# Reading an antibody interface on a STAS-like protein

The starting design is an antibody Fv set against a STAS-like domain-containing protein from Deinococcus. All structures and binding effects here are computed, not measured.

Target: MEITKVSLVNIAKTSVCTSSEDGIRVYDTIITEFTKNHIVDLSFKDVKYVISAFLNAAIGQLYKDYSDTYLRERLALSHVNNEQLEILREVIANAKKYYTNMALYEEHRREILGDDDGED

Starting design: VH: QVQLQQSGAELAKPGASVNLSCKASGYAFTLYEMHWVKQRPGQGLEWIGYINPYDGYTSYNQQFKDKATLTADKSSSTAYMQLSRLTYEDSSVYYCARRRMIMLGYYGQLDVWGTGTTVTVSS VL: DVLMTQIPLSLPVSLGDQASISCRSSQNLLTSDGNNILEWYLQKPGQSPKLLIYKASNRFSGVPDRFSGSGSGTDFTLKISRVEAEDLGVYYCFQNDVEISTFGSGTKLEIK

Co-folded model of the target and the binder:
């Protein structure tokens, strides 16, 4: 399985990774590589500052459509430091909780209302 | 079968340098860091550092920064450690051990170890 | 620098005894996802170290269930419920960090 390096700084065009819009561009790059059956090495090299909003847009969103098992086999990280890793861990934990709760809510709603009758 | 094969015993004089090798087989070499560990006779384990063979990134215990140099050759699946300016304190067994690189905030353990290389520094 | 301190340094036992080994870290090893980056390794005489426990309490594949790890944050314990001859050797705790890792001082488990 091939590895593709994706530079956060190059995709975001800044070392200050705080924009959800820039995070979405990283997300789009990651899912494009997943369609090629590649491992993505997401490089934190030269990142000066990163916040949870950026990482949630880039990585947290992946939990909507991808399992934790799939992501653990496909998304490598390089040049990440302890502080950045702790932010990412919180983002991942919150994303898992959010998308698990969302799936349970939709399952319960369908059981009560039926798919065809549950208009919003 | 996953294996780490380490080079044979080294005898060196004070002030010299030695190069130790650790050849990996049975797994995807670039998906694992190679860690190095020192053990003096009758003493405990000291973590030296690691190399990521995919991009050459290294991290060192501060006490070994000026003593050890870690490299890797992807084409031969071999990690190397050079020990420089040898002293009698460098006489030890040196182990290599692999750790799965970080994947989505999770990384592995030192799950496979080499058999060790004995370095003896003697006049 | 993280300091990893083990107690005792030597633990003489009889076969069949319960053994308990302590490890203290100078820094908190609990990460924000609820895992402790603490491992236990056994080095038998004349052998390379082998992984026993990871994340403070998870047994590695093939490790007998008489080994159990516990603790969180800065204080950790390895217990062996019934010591067998194959369990003799030196036990190390290990702070398994993404950047700089540290072994504990070691505890020698030996026959009385």

Numbering runs sequentially along each chain. Heavy-chain CDR-H3 pairs its backbone with the target's L75–L77 strand and reaches the neighboring helices, while CDR-H2 meets target I3, K5, D41 and H79. Light-chain CDR-L1 and CDR-L3 lie along the target helix bearing N82, L85, E86 and R89. This design is the first running best.

## Step 1

How should heavy-chain Y106->S with light-chain V98->Q rank against the running best?

Far below it in predicted binding. In CDR-H3, Y106 rests against target R72 and hydrogen-bonds to K96; in CDR-L3, V98 covers target L85. The variant yields no reliable pose, so its contacts are unknown and neither replacement can be singled out.

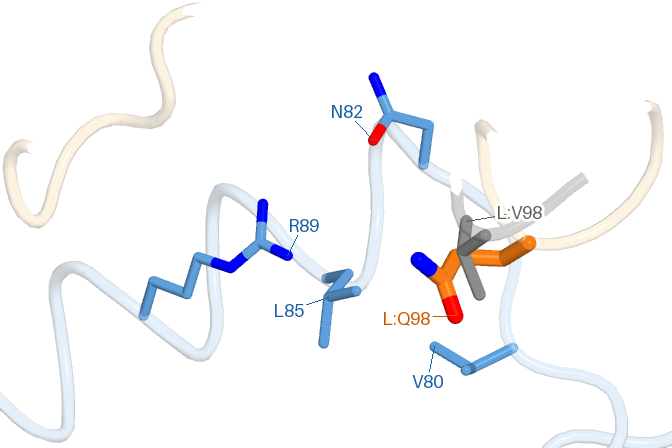
Light-chain V98->Q near target N82 and L85, with the old side chain gray, the new one orange and target residues blue. Only one of the repeated predictions is pictured each time, with dashes for its possible hydrogen bonds; the discussion ignores those that don't recur across predictions.

## Step 2

On a budget reserved for improvements, does heavy-chain M103->Q with Y107->F qualify?

It doesn't; predicted binding falls. M103 in CDR-H3 spans target R72 through A76, whereas polar glutamine reaches only R72. Heavy-chain R100 also loses its salt bridge to target E73, and L104 its backbone bond to L75. Either ring at 107 only grazes the target, making M103->Q the likelier cause.

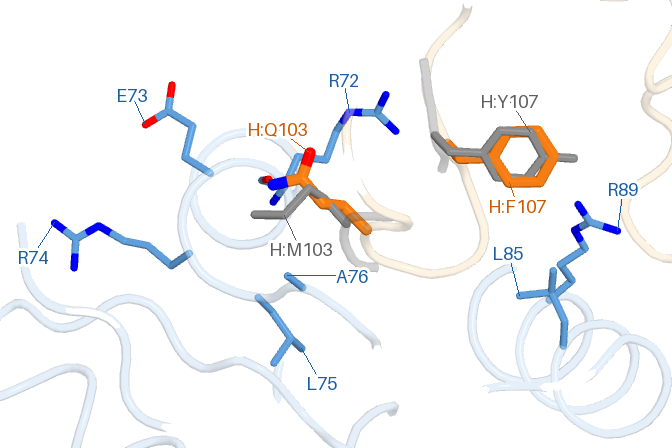
Heavy-chain M103->Q and Y107->F with target R72–A76, L85 and R89.

## Step 3

What verdict describes the predicted binding effect of heavy-chain T30->E with Y107->Q?

Improvement. Before and after, position 30 in CDR-H1 just brushes target I3, and 107 brushes L85 and R89. Heavy-chain G105 gains a backbone hydrogen bond to target R89 and light-chain V98 reaches N82, but both also happen in step 2, so the contacts leave the gain unexplained. Both replacements carry forward.

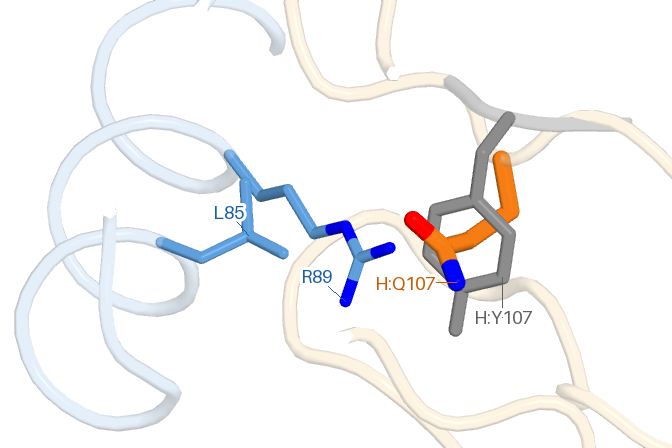
Heavy-chain Y107->Q beside target L85 and R89.

## Step 4

Where should heavy-chain Y54->N rank against the running best?

Above it in predicted binding. The CDR-H2 tyrosine leans on target I3 and K5, while the smaller asparagine makes no lasting contact. Heavy-chain M101 regains a contact with target A76 lost in step 3. The ring appears dispensable, though why removing it helps is unclear. N54 joins the running best.

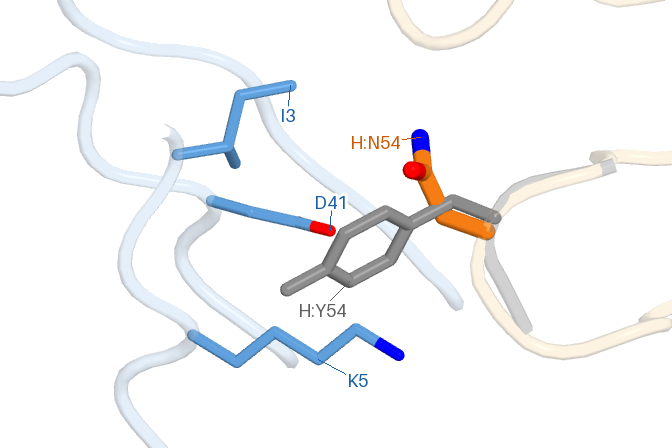
Heavy-chain Y54->N with target I3, K5 and D41.

## Step 5

If only stronger binders earn funding, does heavy-chain Y57->H qualify?

It doesn't; predicted binding is about flat. Both rings at this CDR-H2 position sit against target loop residue H79, suggesting that either flat side chain serves. Y57 stays.

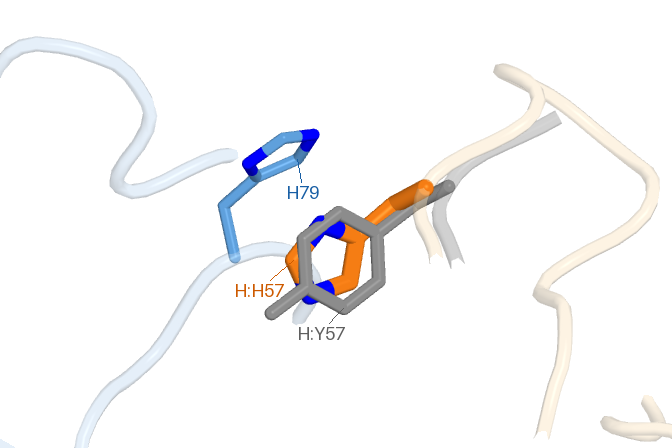
Heavy-chain Y57->H beside target H79.

## Step 6

What is expected of binding after heavy-chain Y106->R with light-chain V98->P?

Decline, and a steep one. Arginine gives up the tyrosine's hydrogen bonds to target D68 and K96 and brings a positive charge close to R72. Proline keeps the valine's contact with target N82 but leaves L85. Charge repulsion and lost hydrophobic contact could both contribute.

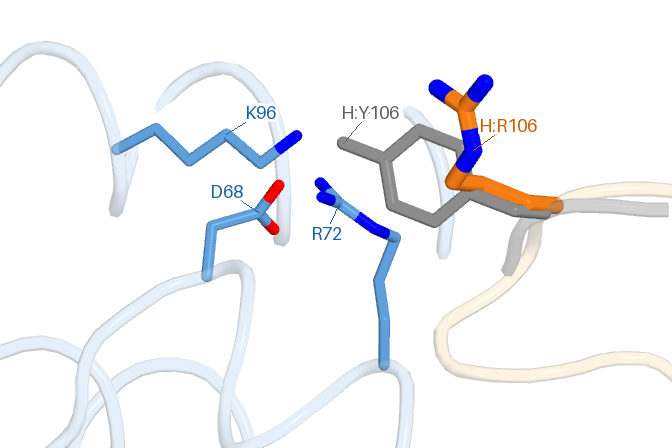
Heavy-chain Y106->R among target D68, R72 and K96.

## Step 7

How should light-chain V98->D rank against the running best?

Far below it in predicted binding. Aspartate makes a backbone hydrogen bond to target N82 but abandons L85, and neighboring light-chain E99 loses its hold on target N81 and N82. A charged group probably suits the leucine surface poorly, and may unsettle a loop already carrying acidic D97 and E99.

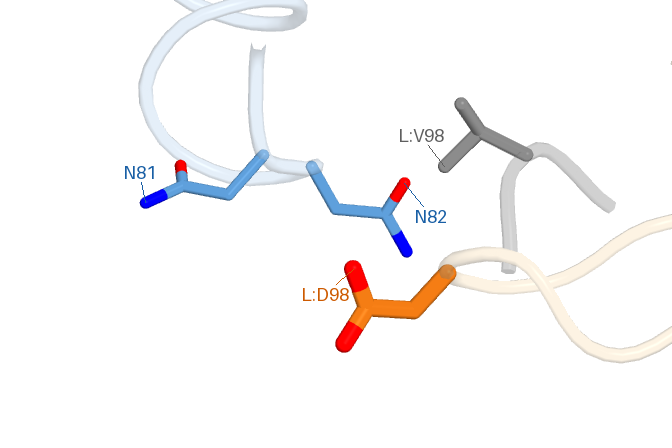
Light-chain V98->D near target N81 and N82, with the old binder laid onto the new pose.

## Step 8

With money only for gains in binding, does heavy-chain L104->P qualify?

It doesn't; predicted binding drops sharply. This CDR-H3 leucine nestles among target Y63, L71, R72 and I92, and its backbone hydrogen-bonds to L75. Proline touches only L75 and lacks a backbone NH to donate. Heavy-chain R100 and M103 also let go of target E73. The leucine likely anchors the loop through both side chain and backbone.

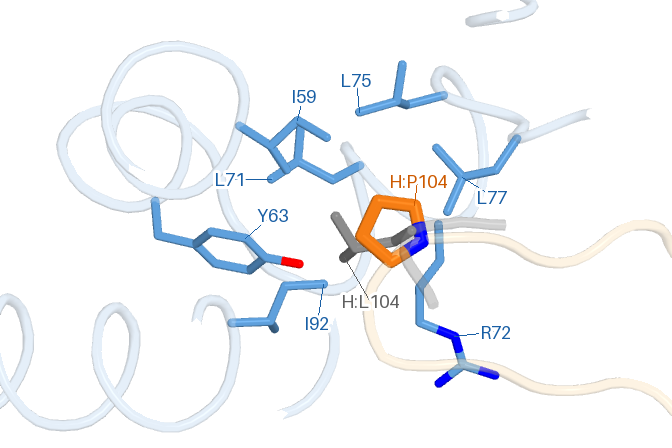
Heavy-chain L104->P amid target Y63, L71, L75 and I92.

## Step 9

Which verdict sums up the predicted binding change from heavy-chain N54->R with Y106->I?

None. Arginine reaches target I3 and forms a salt bridge with D41, where asparagine has no firm contact. Isoleucine stays against target R72 but cannot make the hydrogen bonds to D68 and K96. A gain may offset a loss, or both may matter little. Neither replacement is kept.

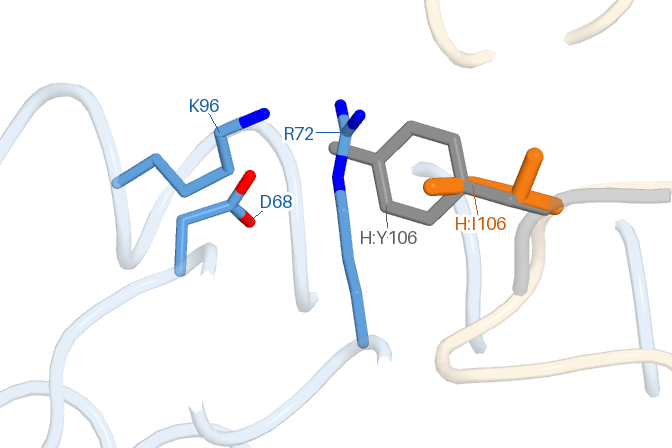
Heavy-chain Y106->I with target D68, R72 and K96.

## Step 10

Where should light-chain S32->W rank against the running best?

Below it in predicted binding. The CDR-L1 serine hydrogen-bonds to both side chain and backbone of target E86. Tryptophan keeps only the bond from its own backbone and lies against target E90 and A93, while light-chain D33 loses contact with R89. The added bulk apparently cannot repay a well-placed hydroxyl.

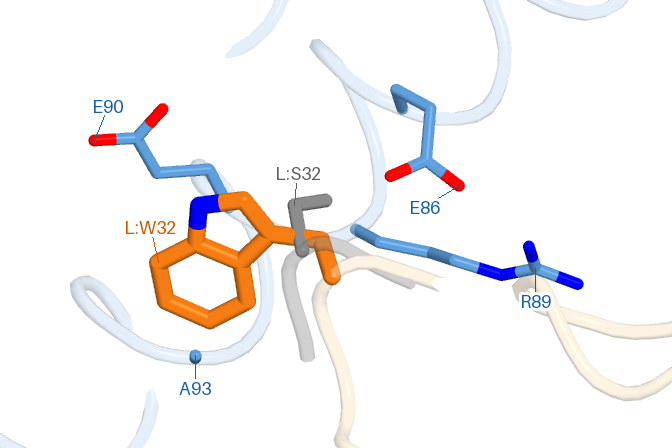
Light-chain S32->W with target E86, R89, E90 and A93.

## Step 11

If the budget covers only better binders, does heavy-chain M103->W with G105->W qualify?

It doesn't; predicted binding falls a long way. W103 touches only target R72, losing methionine's reach to A76. W105 meets target L88 and I92 but forfeits glycine's backbone bond to R89. Bulky rings may crowd this closely fitted stretch of CDR-H3, though their separate effects are unknown.

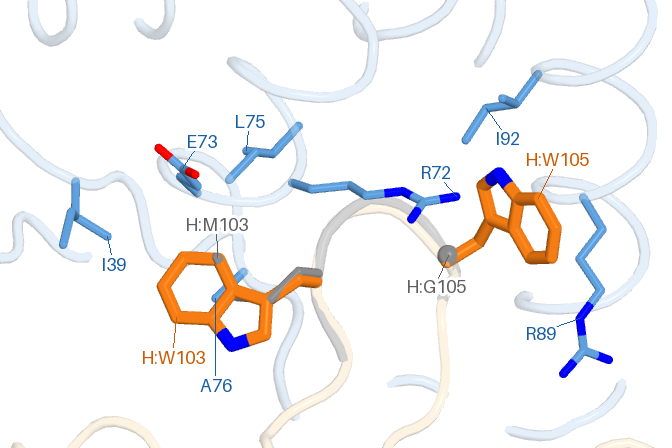
Heavy-chain M103->W and G105->W with target R72, L75, A76, R89 and I92.

## Step 12

What verdict captures the expected binding effect of heavy-chain R100->Y with I102->V?

Decline. Tyrosine loses the arginine's salt bridge to target E73 and finds no stable partner. Valine preserves the isoleucine's backbone pairing and contact with target L77 but no longer reaches L85. Either loss within CDR-H3 could explain the result.

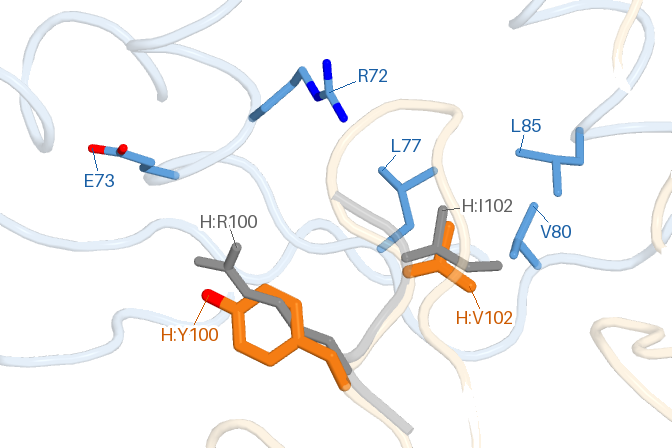
Heavy-chain R100->Y and I102->V with target E73, L77 and L85.

## Step 13

How should heavy-chain E30->L with M101->R rank against the running best?

Above it in predicted binding. R101 in CDR-H3 trades methionine's contact with target A76 for a salt bridge to strand residue D41, which heavy-chain N54 now hydrogen-bonds as well. L30 touches target I3 more lightly than glutamate does. The pairing around D41 is a plausible cause, but is not tested alone. Both replacements carry forward.

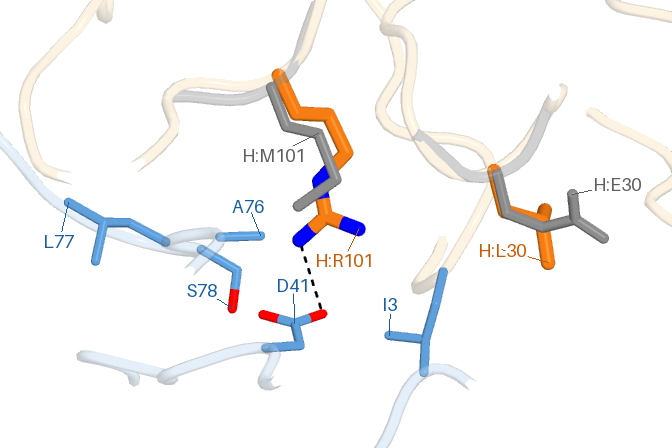
Heavy-chain E30->L and M101->R with target I3, D41 and A76.

## Step 14

With funds only for improved binding, does heavy-chain L31->F qualify?

It doesn't; predicted binding goes down. Both side chains at this CDR-H1 position contact target strand residues I3 and I39, while heavy-chain M103 loses touch with R74. The larger ring may nudge the fit, but the contacts say little about why.

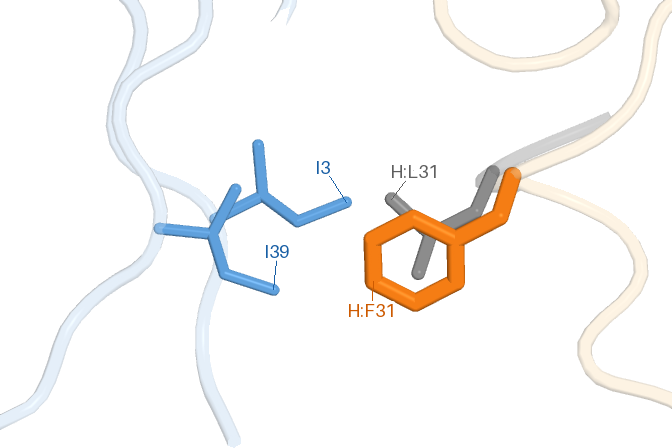
Heavy-chain L31->F against target I3 and I39.

## Step 15

What binding change is predicted for heavy-chain Y106->D with light-chain V98->H?

None. Aspartate stays against target R72, as tyrosine does, and adds a salt bridge. Histidine retains valine's contacts with target N82 and L85 while hydrogen-bonding to N82 and the V80 backbone. Keeping L85 covered may be why this pair is tolerated. Neither replacement is kept.

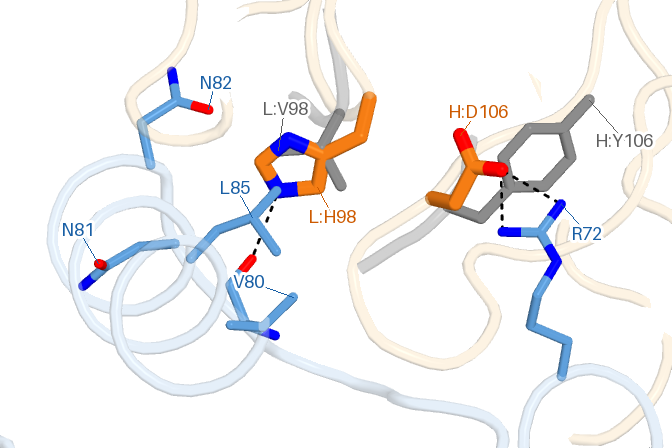
Heavy-chain Y106->D and light-chain V98->H with target R72, V80, N82 and L85.

## What this target wants

The best design comes from step 13 and carries heavy-chain T30->L, Y54->N, M101->R and Y107->Q, with the light chain unchanged. Its predicted binding is far better than the start's, and its modelled interface is confident.

Final design: VH: QVQLQQSGAELAKPGASVNLSCKASGYAFLLYEMHWVKQRPGQGLEWIGYINPNDGYTSYNQQFKDKATLTADKSSSTAYMQLSRLTYEDSSVYYCARRRRIMLGYQGQLDVWGTGTTVTVSS VL: DVLMTQIPLSLPVSLGDQASISCRSSQNLLTSDGNNILEWYLQKPGQSPKLLIYKASNRFSGVPDRFSGSGSGTDFTLKISRVEAEDLGVYYCFQNDVEISTFGSGTKLEIK

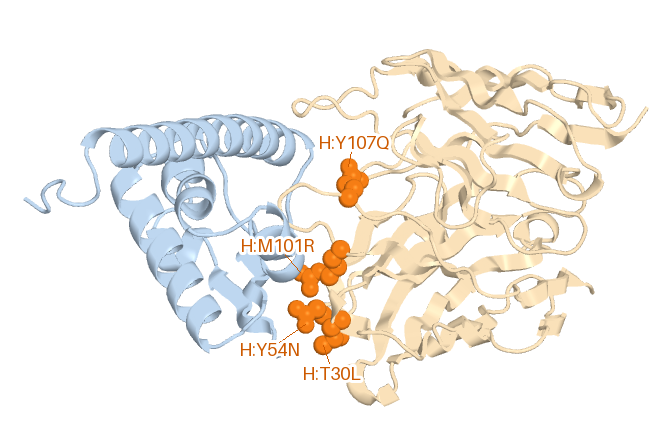
The final complex, with the target pale blue, the binder pale orange and side chains that differ from the start as orange spheres.

The predictions favor a heavy-chain CDR-H3 whose backbone pairs with target L75 and L77, with leucine at 104 filling the hydrophobic site by Y63, L71 and I92. Less certainly, since these replacements come in pairs, they favor isoleucine at 102, flexible methionine at 103, glycine at 105, and arginines at 100 and 101 facing target E73 and D41. Elsewhere on the heavy chain, they prefer leucine to phenylalanine at 31 and asparagine to tyrosine at 54, and accept either tyrosine or histidine at 57.

On the light chain, the predictions favor a small hydroxyl side chain at 32 for target E86, and a residue at 98 that covers L85 while leaving E99 against N81 and N82.

They disfavor proline at heavy-chain 104, aspartate at light-chain 98 and tryptophan at light-chain 32, and probably also bulky rings at heavy-chain 103 and 105 or added positive charge beside target R72.